# Side-chain recognition between a minibinder and GreA

The target is transcription elongation factor GreA from Bacilli: MVDKVYPMTLEGKEKLENELEELKTVKRKEIVERIKIARGFGDLSENSEYESAKDEQAFVEGRITTIETMIRFAQIIDNNGVDKDEVSIGKSITFIEMPDGEEETYTIVGSAEADPFSGKISNESPIAKSLIGKKLGEMATVSTPGGDMEVKIVKVS

The starting design is a helical minibinder of 72 residues: RRRRILSRLRVLFILAWLESGIKDPEIARRMFDEFARFMRTADRLLRADPDIPYEELERDFRRMVDDFLAAQ

Structure prediction before any mutation:
């Protein structure tokens, strides 16, 4: 197994720590109670509900292990020394797909925090890799399965 | 409005795709097919009712993406 370092901002680490605490102190207990109820009456109901609860238990325990690993090997990225106009993890980037795209704004975060529907893209994603290190006004080309996407950086914050 | 909404959904699709890490060409083709179908439907709906809230289309779009990924 290859050891991995998990780059993240301090805020990203704090969110992971809060999730970990909730998983350990709340969700784990809720799952134990759900499994207890599922072993109650109704073999058909217990079969389906029991399997669902056990699946969630496995997911929660796996998530706990994953978060603990990320926190253990976290590499905190501090943006204090980065130019204000330079794209880096933790910053919000507004770009336009050339030539006629609308402005789109996304925040570059660590892989554990990424959710494009919440406006967050992973620093490991192809678009973030193409943008990191660039400055306001620069162009980047992103390879996508559907072809190249050319973007212009119009705001960094 | 219709053009801006469709453009935003396209970028969102591309970003969701890139975050998914899907590399299998057959899975990629099926996902593009689902996206194309969704976009044709959204285009038709927006032509019939230009005031459809974007949030409704985005929610339906997210559900389509989530259902596709869960089926893989």
């Amino acid at each position: 197994m290859v050891d991995k370092v998990y780059p993240m901002t301090l805020e990203g680490k704090e969110k992971l720590e809060n999730e970990l605490e909730e998983l350990k102190t709340v969700k784990r207990k809720e799952i134990v109670e759900r499994i207890k109820i599922a072993r109650g009456f109704g073999d058909l109901s217990e079969n389906s509900e029991y399997e669902s609860a056990k699946d969630e238990q496995a997911f929660v325990e796996g998530r706990i292990t994953t978060i603990e690993t990320m926190i253990r090997f976290a590499q905190i990225i501090d943006n204090n020394g980065v130019d204000k106009d330079e794209v880096s993890i933790g910053k919000s980037i507004t770009f336009i797909e050339m030539p006629d795209g609308e402005e789109e704004t996304y925040t570059i975060v660590g892989s554990a925090e990424a959710d494009p529907f919440s406006g967050k893209i992973s620093n490991e994603s192809p678009i973030a890799k193409s943008l990191i290190g660039k400055k306001l006004g620069e162009m980047a080309t992103v390879s996508t399965p559907g072809g190249d996407m050319e973007v212009k950086i119009v705001k960094v914050s | 409005r219709r053009r801006r909404i469709l453009s935003r959904l396209r970028v969102l699709f591309i970003l969701a795709w890139l975050e998914s890490g899907i590399k299998d060409p057959e899975i990629a083709r099926r996902m593009f097919d689902e996206f194309a179908r969704f976009m044709r439907t959204a285009d038709r709906l927006l032509r019939a009712d230009p005031d459809i809230p974007y949030e409704e289309l985005e929610r339906d779009f997210r559900r389509m993406v989530d259902d596709f990924l869960a089926a893989q």

The site on GreA combines strands, loops and a little helix. The binder's first helix lies across target residues Phe95, Tyr106, Pro126 and Ile127, with the acidic Glu97, Glu102 and Glu104 alongside. Its first and second helices meet the target loop bearing Pro145, while its first and third meet the loop containing Asp115, Pro116 and Phe117.

All structures and binding effects described here are computed, and none is measured. Each step makes one mutation in the best design so far and is judged against that design.

## Step 1: Aspartate in place of Glu19

Binder Glu19, in the first helix, touches target Pro116, Ile121 and Ser122, and hydrogen bonds to Ser125 and the Ser122 backbone. Aspartate is expected to hurt, and the variant cannot be placed reliably on GreA. Since the charge is unchanged, the shorter side chain is the likely cause.

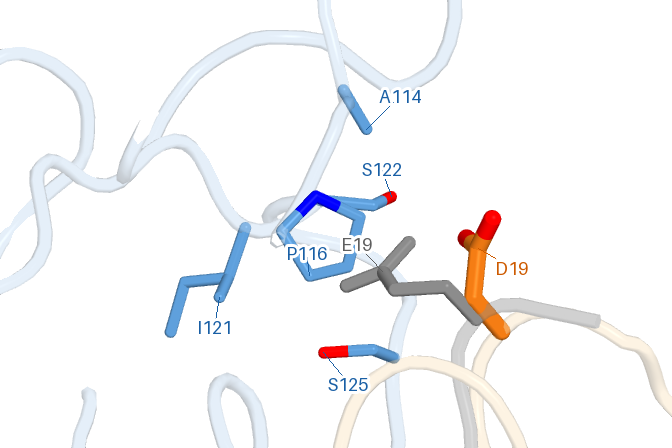
Aspartate (orange) in place of binder Glu19 (gray), with target Pro116, Ile121, Ser122 and Ser125 (blue). Each close-up shows one of several predicted models, with close polar atoms joined by dashes; the text counts only contacts that most of the models share.

## Step 2: Threonine in place of Leu18

Leu18, in the binder's first helix, rests against target Pro126. The predicted effect of threonine is negative, with no dependable bound structure. A side chain branched at its beta carbon may fit here less well than leucine, and it generally suits a helix less.

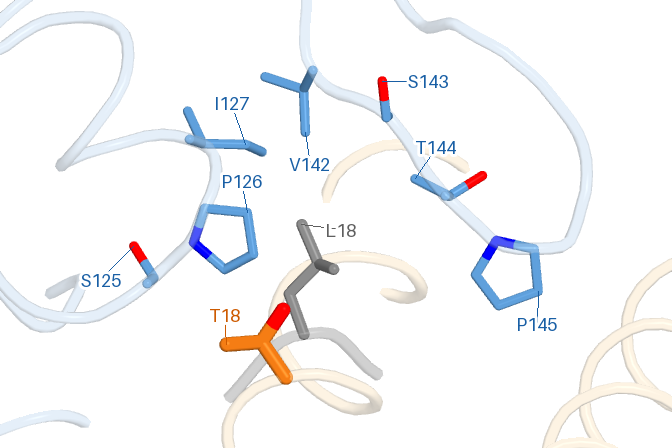
Threonine in place of binder Leu18, near target Pro126, Ile127 and Val142.

## Step 3: Glutamine in place of Arg4

Near the start of the first helix, binder Arg4 leans on target Glu102. Glutamine is expected to make little difference and is not carried forward. It makes no lasting contact with GreA, which suggests that this peripheral interaction contributes little.

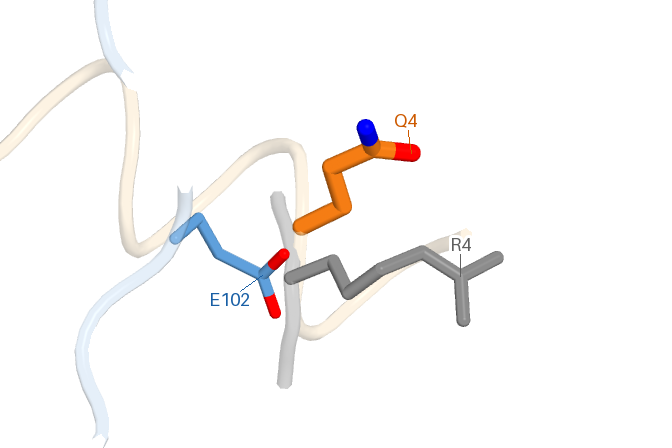
Glutamine in place of binder Arg4, beside target Glu102.

## Step 4: Tyrosine in place of Arg8

Binder Arg8, one turn along, only grazes target Glu104. Tyrosine is expected to hurt, and the binding geometry becomes uncertain. So faint a contact hardly explains the result, though a positive charge may be useful near this acidic strand.

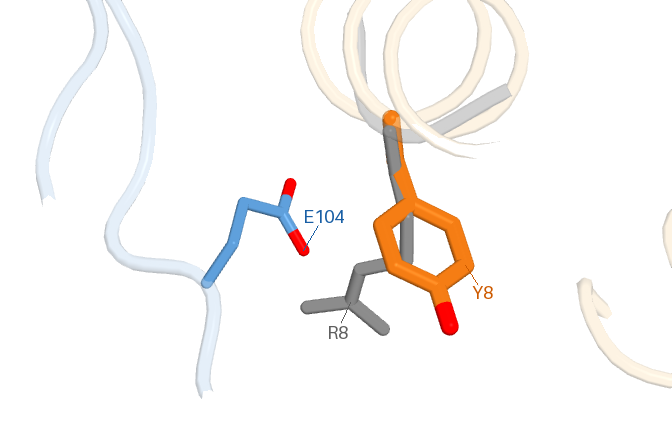
Tyrosine in place of binder Arg8, overlaid on the earlier pose beside target Glu104.

## Step 5: Lysine in place of Val11

Val11, in the binder's first helix, sits against the target's strand residues Phe95 and Glu104. For lysine the predicted effect is negative, and no convincing complex emerges. Despite the nearby acids, a long charged chain probably covers Phe95 less well than compact, nonpolar valine.

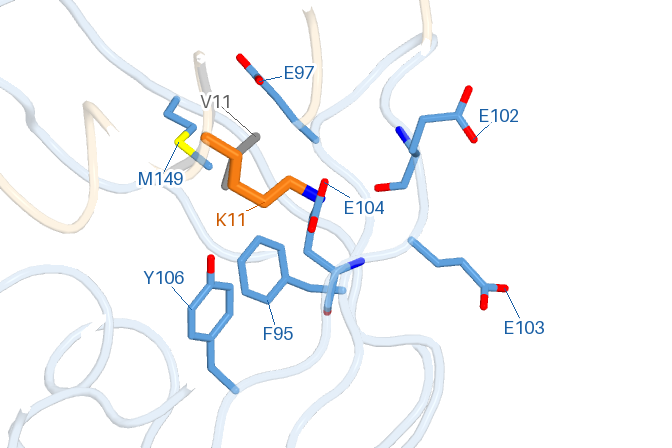
Lysine in place of binder Val11, overlaid on the earlier pose near target Phe95, Glu97 and Glu104.

## Step 6: Glutamine in place of Glu19

This mutation puts an amide where binder Glu19 hydrogen bonds to target Ser122 and Ser125. The predicted effect is neutral, and glutamate stays. Gln19 merely brushes target Pro116, while binder Leu12 gains contact with target Tyr106. The hydrogen bonds appear dispensable, unless the new packing offsets their loss.

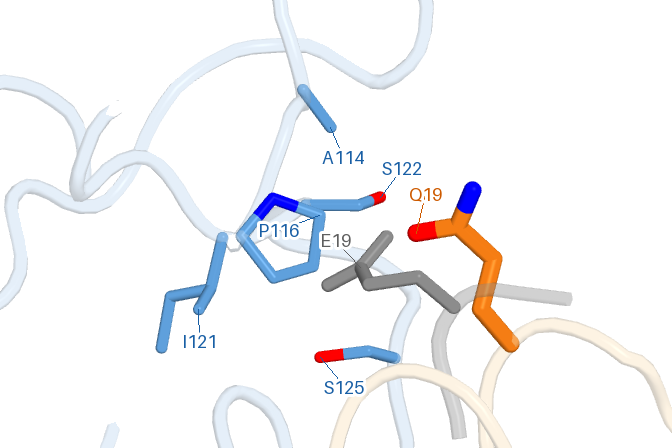
Glutamine in place of binder Glu19, near target Pro116, Ser122 and Ser125.

## Step 7: Phenylalanine in place of Glu19

Here an aromatic ring replaces the binder glutamate that lies against target Pro116, Ile121 and Ser122. The mutation is expected to hurt, and it leaves the binder's placement unresolved. Taken with aspartate and glutamine, it suggests that glutamate's length and flexible, polar character matter more than its charge.

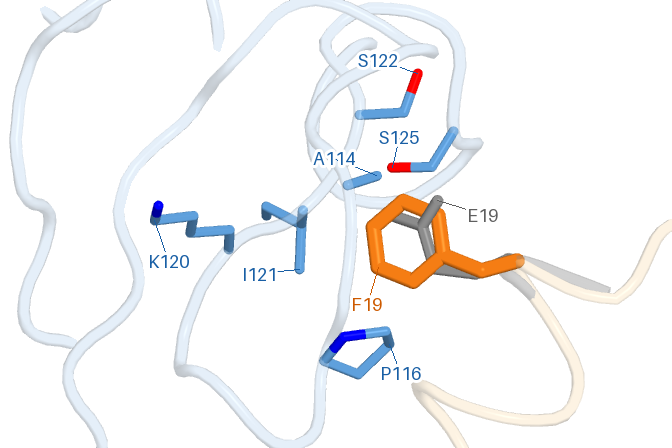
Phenylalanine in place of binder Glu19, overlaid on the earlier pose near target Pro116, Ile121 and Ser122.

## Step 8: Threonine in place of Ile5

Binder Ile5, in the first helix, has no persistent partner on GreA. Threonine is expected neither to help nor to hurt, and is not kept. It too stays clear of the target, which probably explains the tolerance. Binder Arg4 gains a salt bridge to target Glu102 without evident benefit.

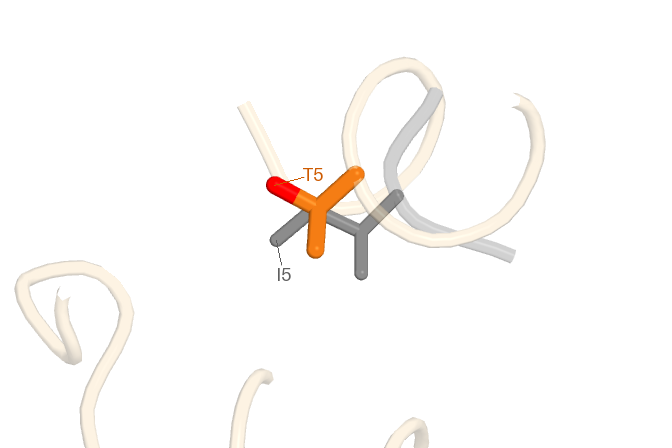
Threonine in place of binder Ile5, with no target residue close enough to draw.

## Step 9: Methionine in place of Arg62

From the third helix, binder Arg62 forms a salt bridge with target Asp115 and lies against Phe117. Methionine has a negative predicted effect and yields no trustworthy pose. It offers a flexible chain but no charge, so the missing salt bridge is a plausible cause.

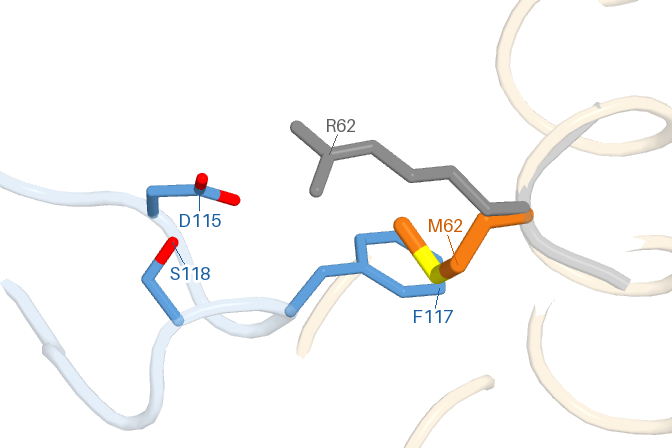
Methionine in place of binder Arg62, overlaid on the earlier pose near target Asp115 and Phe117.

## Step 10: Isoleucine in place of Leu18

An isomer replaces the binder leucine that touches target Pro126. Isoleucine is expected to hurt, and its contacts cannot be assigned with confidence. It matches leucine in size and nonpolar character but shares threonine's beta branch, which points to shape as the problem.

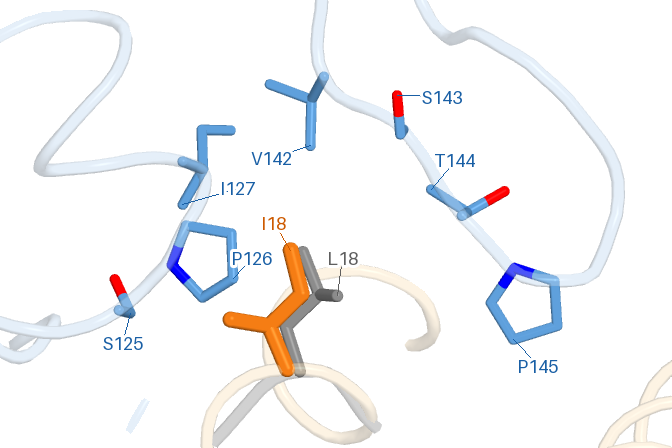
Isoleucine in place of binder Leu18, near target Pro126, Ile127 and Val142.

## Step 11: Valine in place of Leu15

Binder Leu15, in the first helix, contacts target Tyr106 and Ile127. The predicted effect of valine is strongly positive, and this variant becomes the best design so far.

Val15 keeps only the Tyr106 contact, and binder Leu12 leaves target Pro116. Binder Arg8, however, now lies against target Glu102 and Glu104 and forms a salt bridge with the latter. The smaller side chain may let the helix settle closer to the acidic patch, so that the gain appears two turns from the mutation.

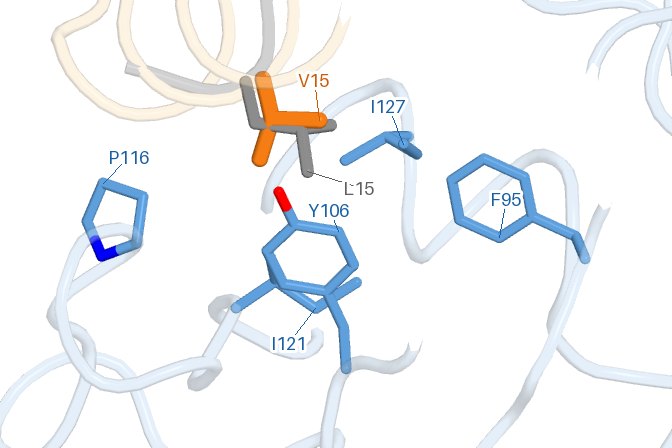
Valine in place of binder Leu15, near target Phe95, Tyr106 and Ile127.

## Step 12: Tryptophan in place of Arg62

With Val15 carried forward, tryptophan replaces the binder arginine that engages target Asp115 and Phe117. It is expected to hurt badly, and no reliable complex is obtained. The indole cannot form a salt bridge with Asp115, and its bulk may add to the cost.

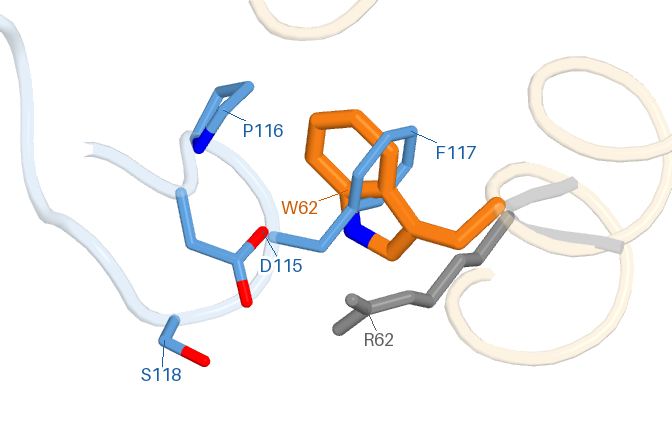
Tryptophan in place of binder Arg62, overlaid on the earlier pose near target Asp115, Pro116 and Phe117.

## Step 13: Tyrosine in place of Arg10

Arg10, in the binder's first helix, makes a salt bridge to the target's strand residue Glu97. Tyrosine has a strongly negative predicted effect, leaving the bound arrangement in doubt. The charge pair may help anchor the helix, although one mutation cannot separate its loss from a poorly fitting ring.

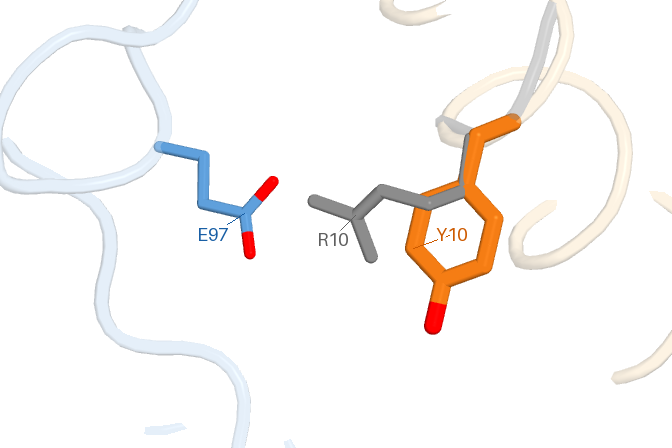
Tyrosine in place of binder Arg10, overlaid on the earlier pose beside target Glu97.

## Step 14: Leucine in place of Phe61

Binder Phe61, in the third helix, meets the ring of target Phe117. Leucine is expected to help greatly, and it joins Val15 in the best design so far. Leu61 touches the same residue, so the contacts do not explain the gain. A smaller aliphatic group may simply fit more easily against that ring.

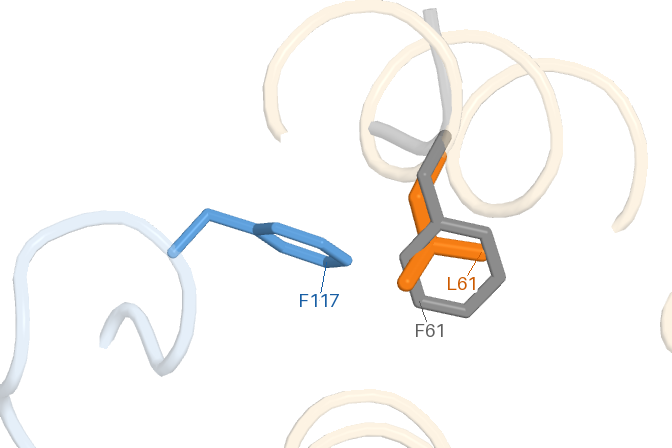
Leucine in place of binder Phe61, beside target Phe117.

## Step 15: Asparagine in place of Val11

A small amide replaces the binder valine that covers target Phe95 and Glu104. The predicted effect is large and negative. Asn11 touches Glu104 and hydrogen bonds to it but leaves Phe95, and binder Arg8 loses its packing and salt bridge with Glu104. The new hydrogen bond apparently cannot repay those losses.

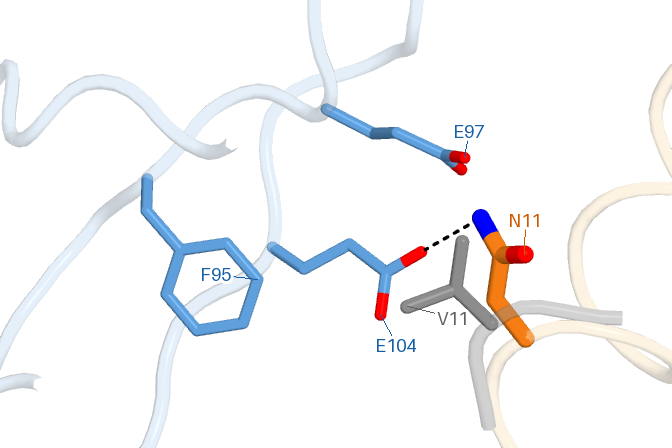
Asparagine in place of binder Val11, near target Phe95, Glu97 and Glu104.

## Step 16: Arginine in place of Val11

The same binder valine, against target Phe95 and Glu104, now gives way to a long cation. Arginine is expected to hurt. It lies along target Glu97 and Glu104 and forms salt bridges with both, yet the Phe95 contact disappears and binder Arg8 loses hold of target Glu102 and Glu104. Arg11 seems to compete with its neighbor while giving up nonpolar packing.

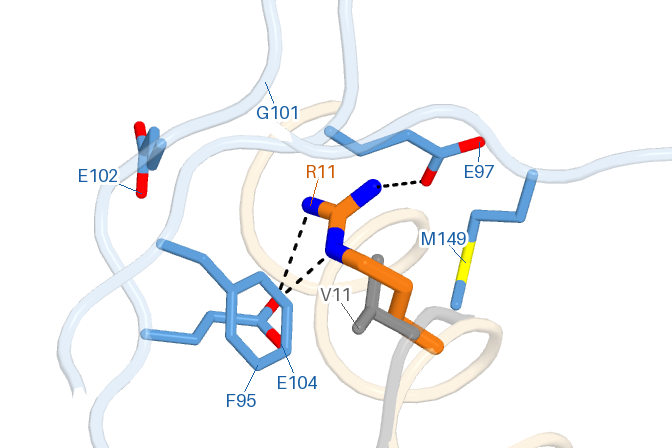
Arginine in place of binder Val11, near target Phe95, Glu97, Glu102 and Glu104.

## Step 17: Tyrosine in place of Arg62

Binder Arg62 still pairs with target Asp115 and rests on Phe117. With tyrosine, the predicted effect is negative. Tyr62 retains the Phe117 contact but not the salt bridge. As with methionine and tryptophan, the likeliest reading is that packing cannot substitute for charge here.

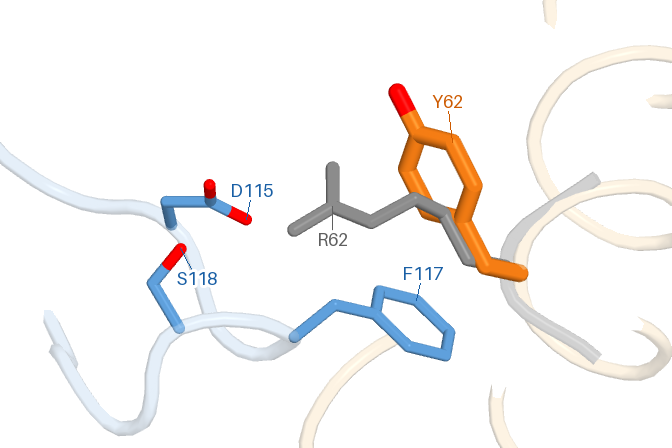
Tyrosine in place of binder Arg62, near target Asp115, Phe117 and Ser118.

## Step 18: Phenylalanine in place of Trp17

Trp17, in the binder's first helix, lies on the target's loop residue Pro145. Phenylalanine is expected to help and is added to the best design so far. It keeps the same partner, so the contacts leave the reason open. Aromatic faces generally suit proline rings, and a single ring may fit this spot more comfortably.

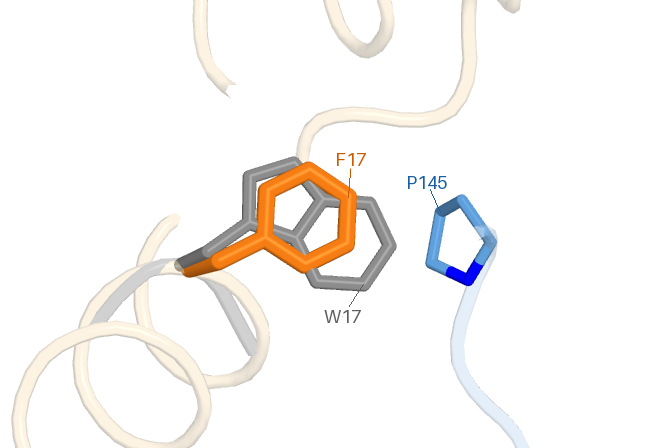
Phenylalanine in place of binder Trp17, beside target Pro145.

## Step 19: Tyrosine in place of Phe17

This mutation adds a hydroxyl to the binder ring that covers target Pro145. The predicted effect is neutral, so phenylalanine remains. Tyr17 still touches Pro145, and binder Leu18 gains contact with target Val142. The shared ring probably does the work.

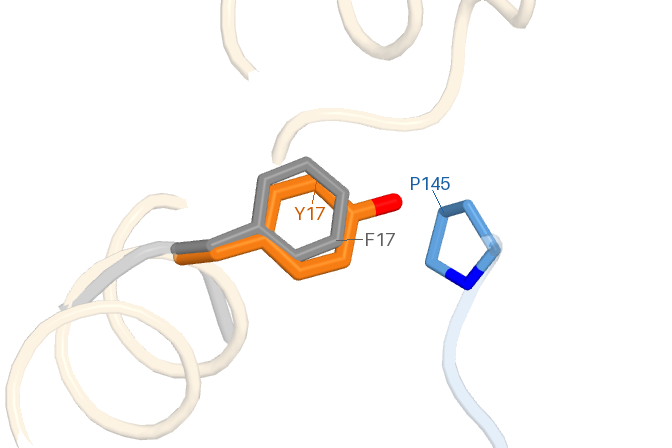
Tyrosine in place of binder Phe17, beside target Pro145.

## The resulting design

The best design overall carries valine in place of Leu15, phenylalanine in place of Trp17 and leucine in place of Phe61: RRRRILSRLRVLFIVAFLESGIKDPEIARRMFDEFARFMRTADRLLRADPDIPYEELERDLRRMVDDFLAAQ

Relative to the start, their combined predicted effect is strongly positive, and the interface is modelled with confidence.

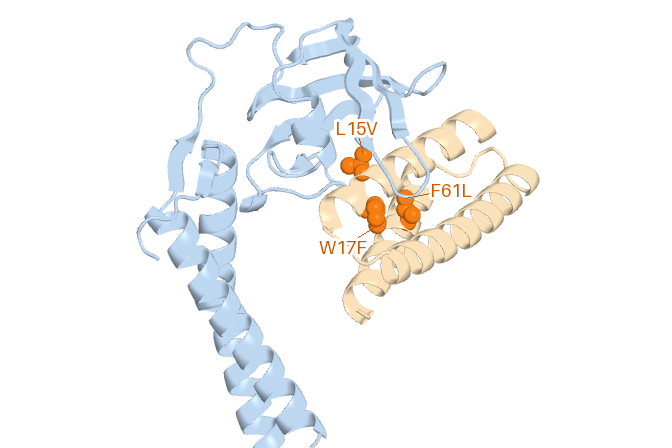
The final complex, with GreA pale blue, the binder pale orange, and binder Val15, Phe17 and Leu61 as orange spheres.

## What GreA wants from a binder

The predictions favor nonpolar side chains of modest size and particular shape. On the binder's first helix, Val11 covers target Phe95, Val15 meets Tyr106, Leu18 meets Pro126, and phenylalanine or tyrosine at position 17 shares Pro145 with binder Phe32. Target Phe117 is surrounded by binder Leu12, Ala16, Leu61 and Val65. Every retained mutation makes a hydrophobic residue smaller.

Around this core, the predictions favor arginines facing the target's acids: binder Arg8 with Glu104, Arg10 with Glu97 and Arg62 with Asp115. Binder position 19 accepts glutamate or glutamine, and positions 4 and 5 tolerate the polar replacements tried.

They disfavor uncharged replacements for the binder's arginines at 8, 10 and 62, polar or charged residues at 11, beta branching at 18, and aspartate or phenylalanine at 19. As position 11 shows, a new hydrogen bond or salt bridge can come with weaker predicted binding when existing contacts are lost in exchange.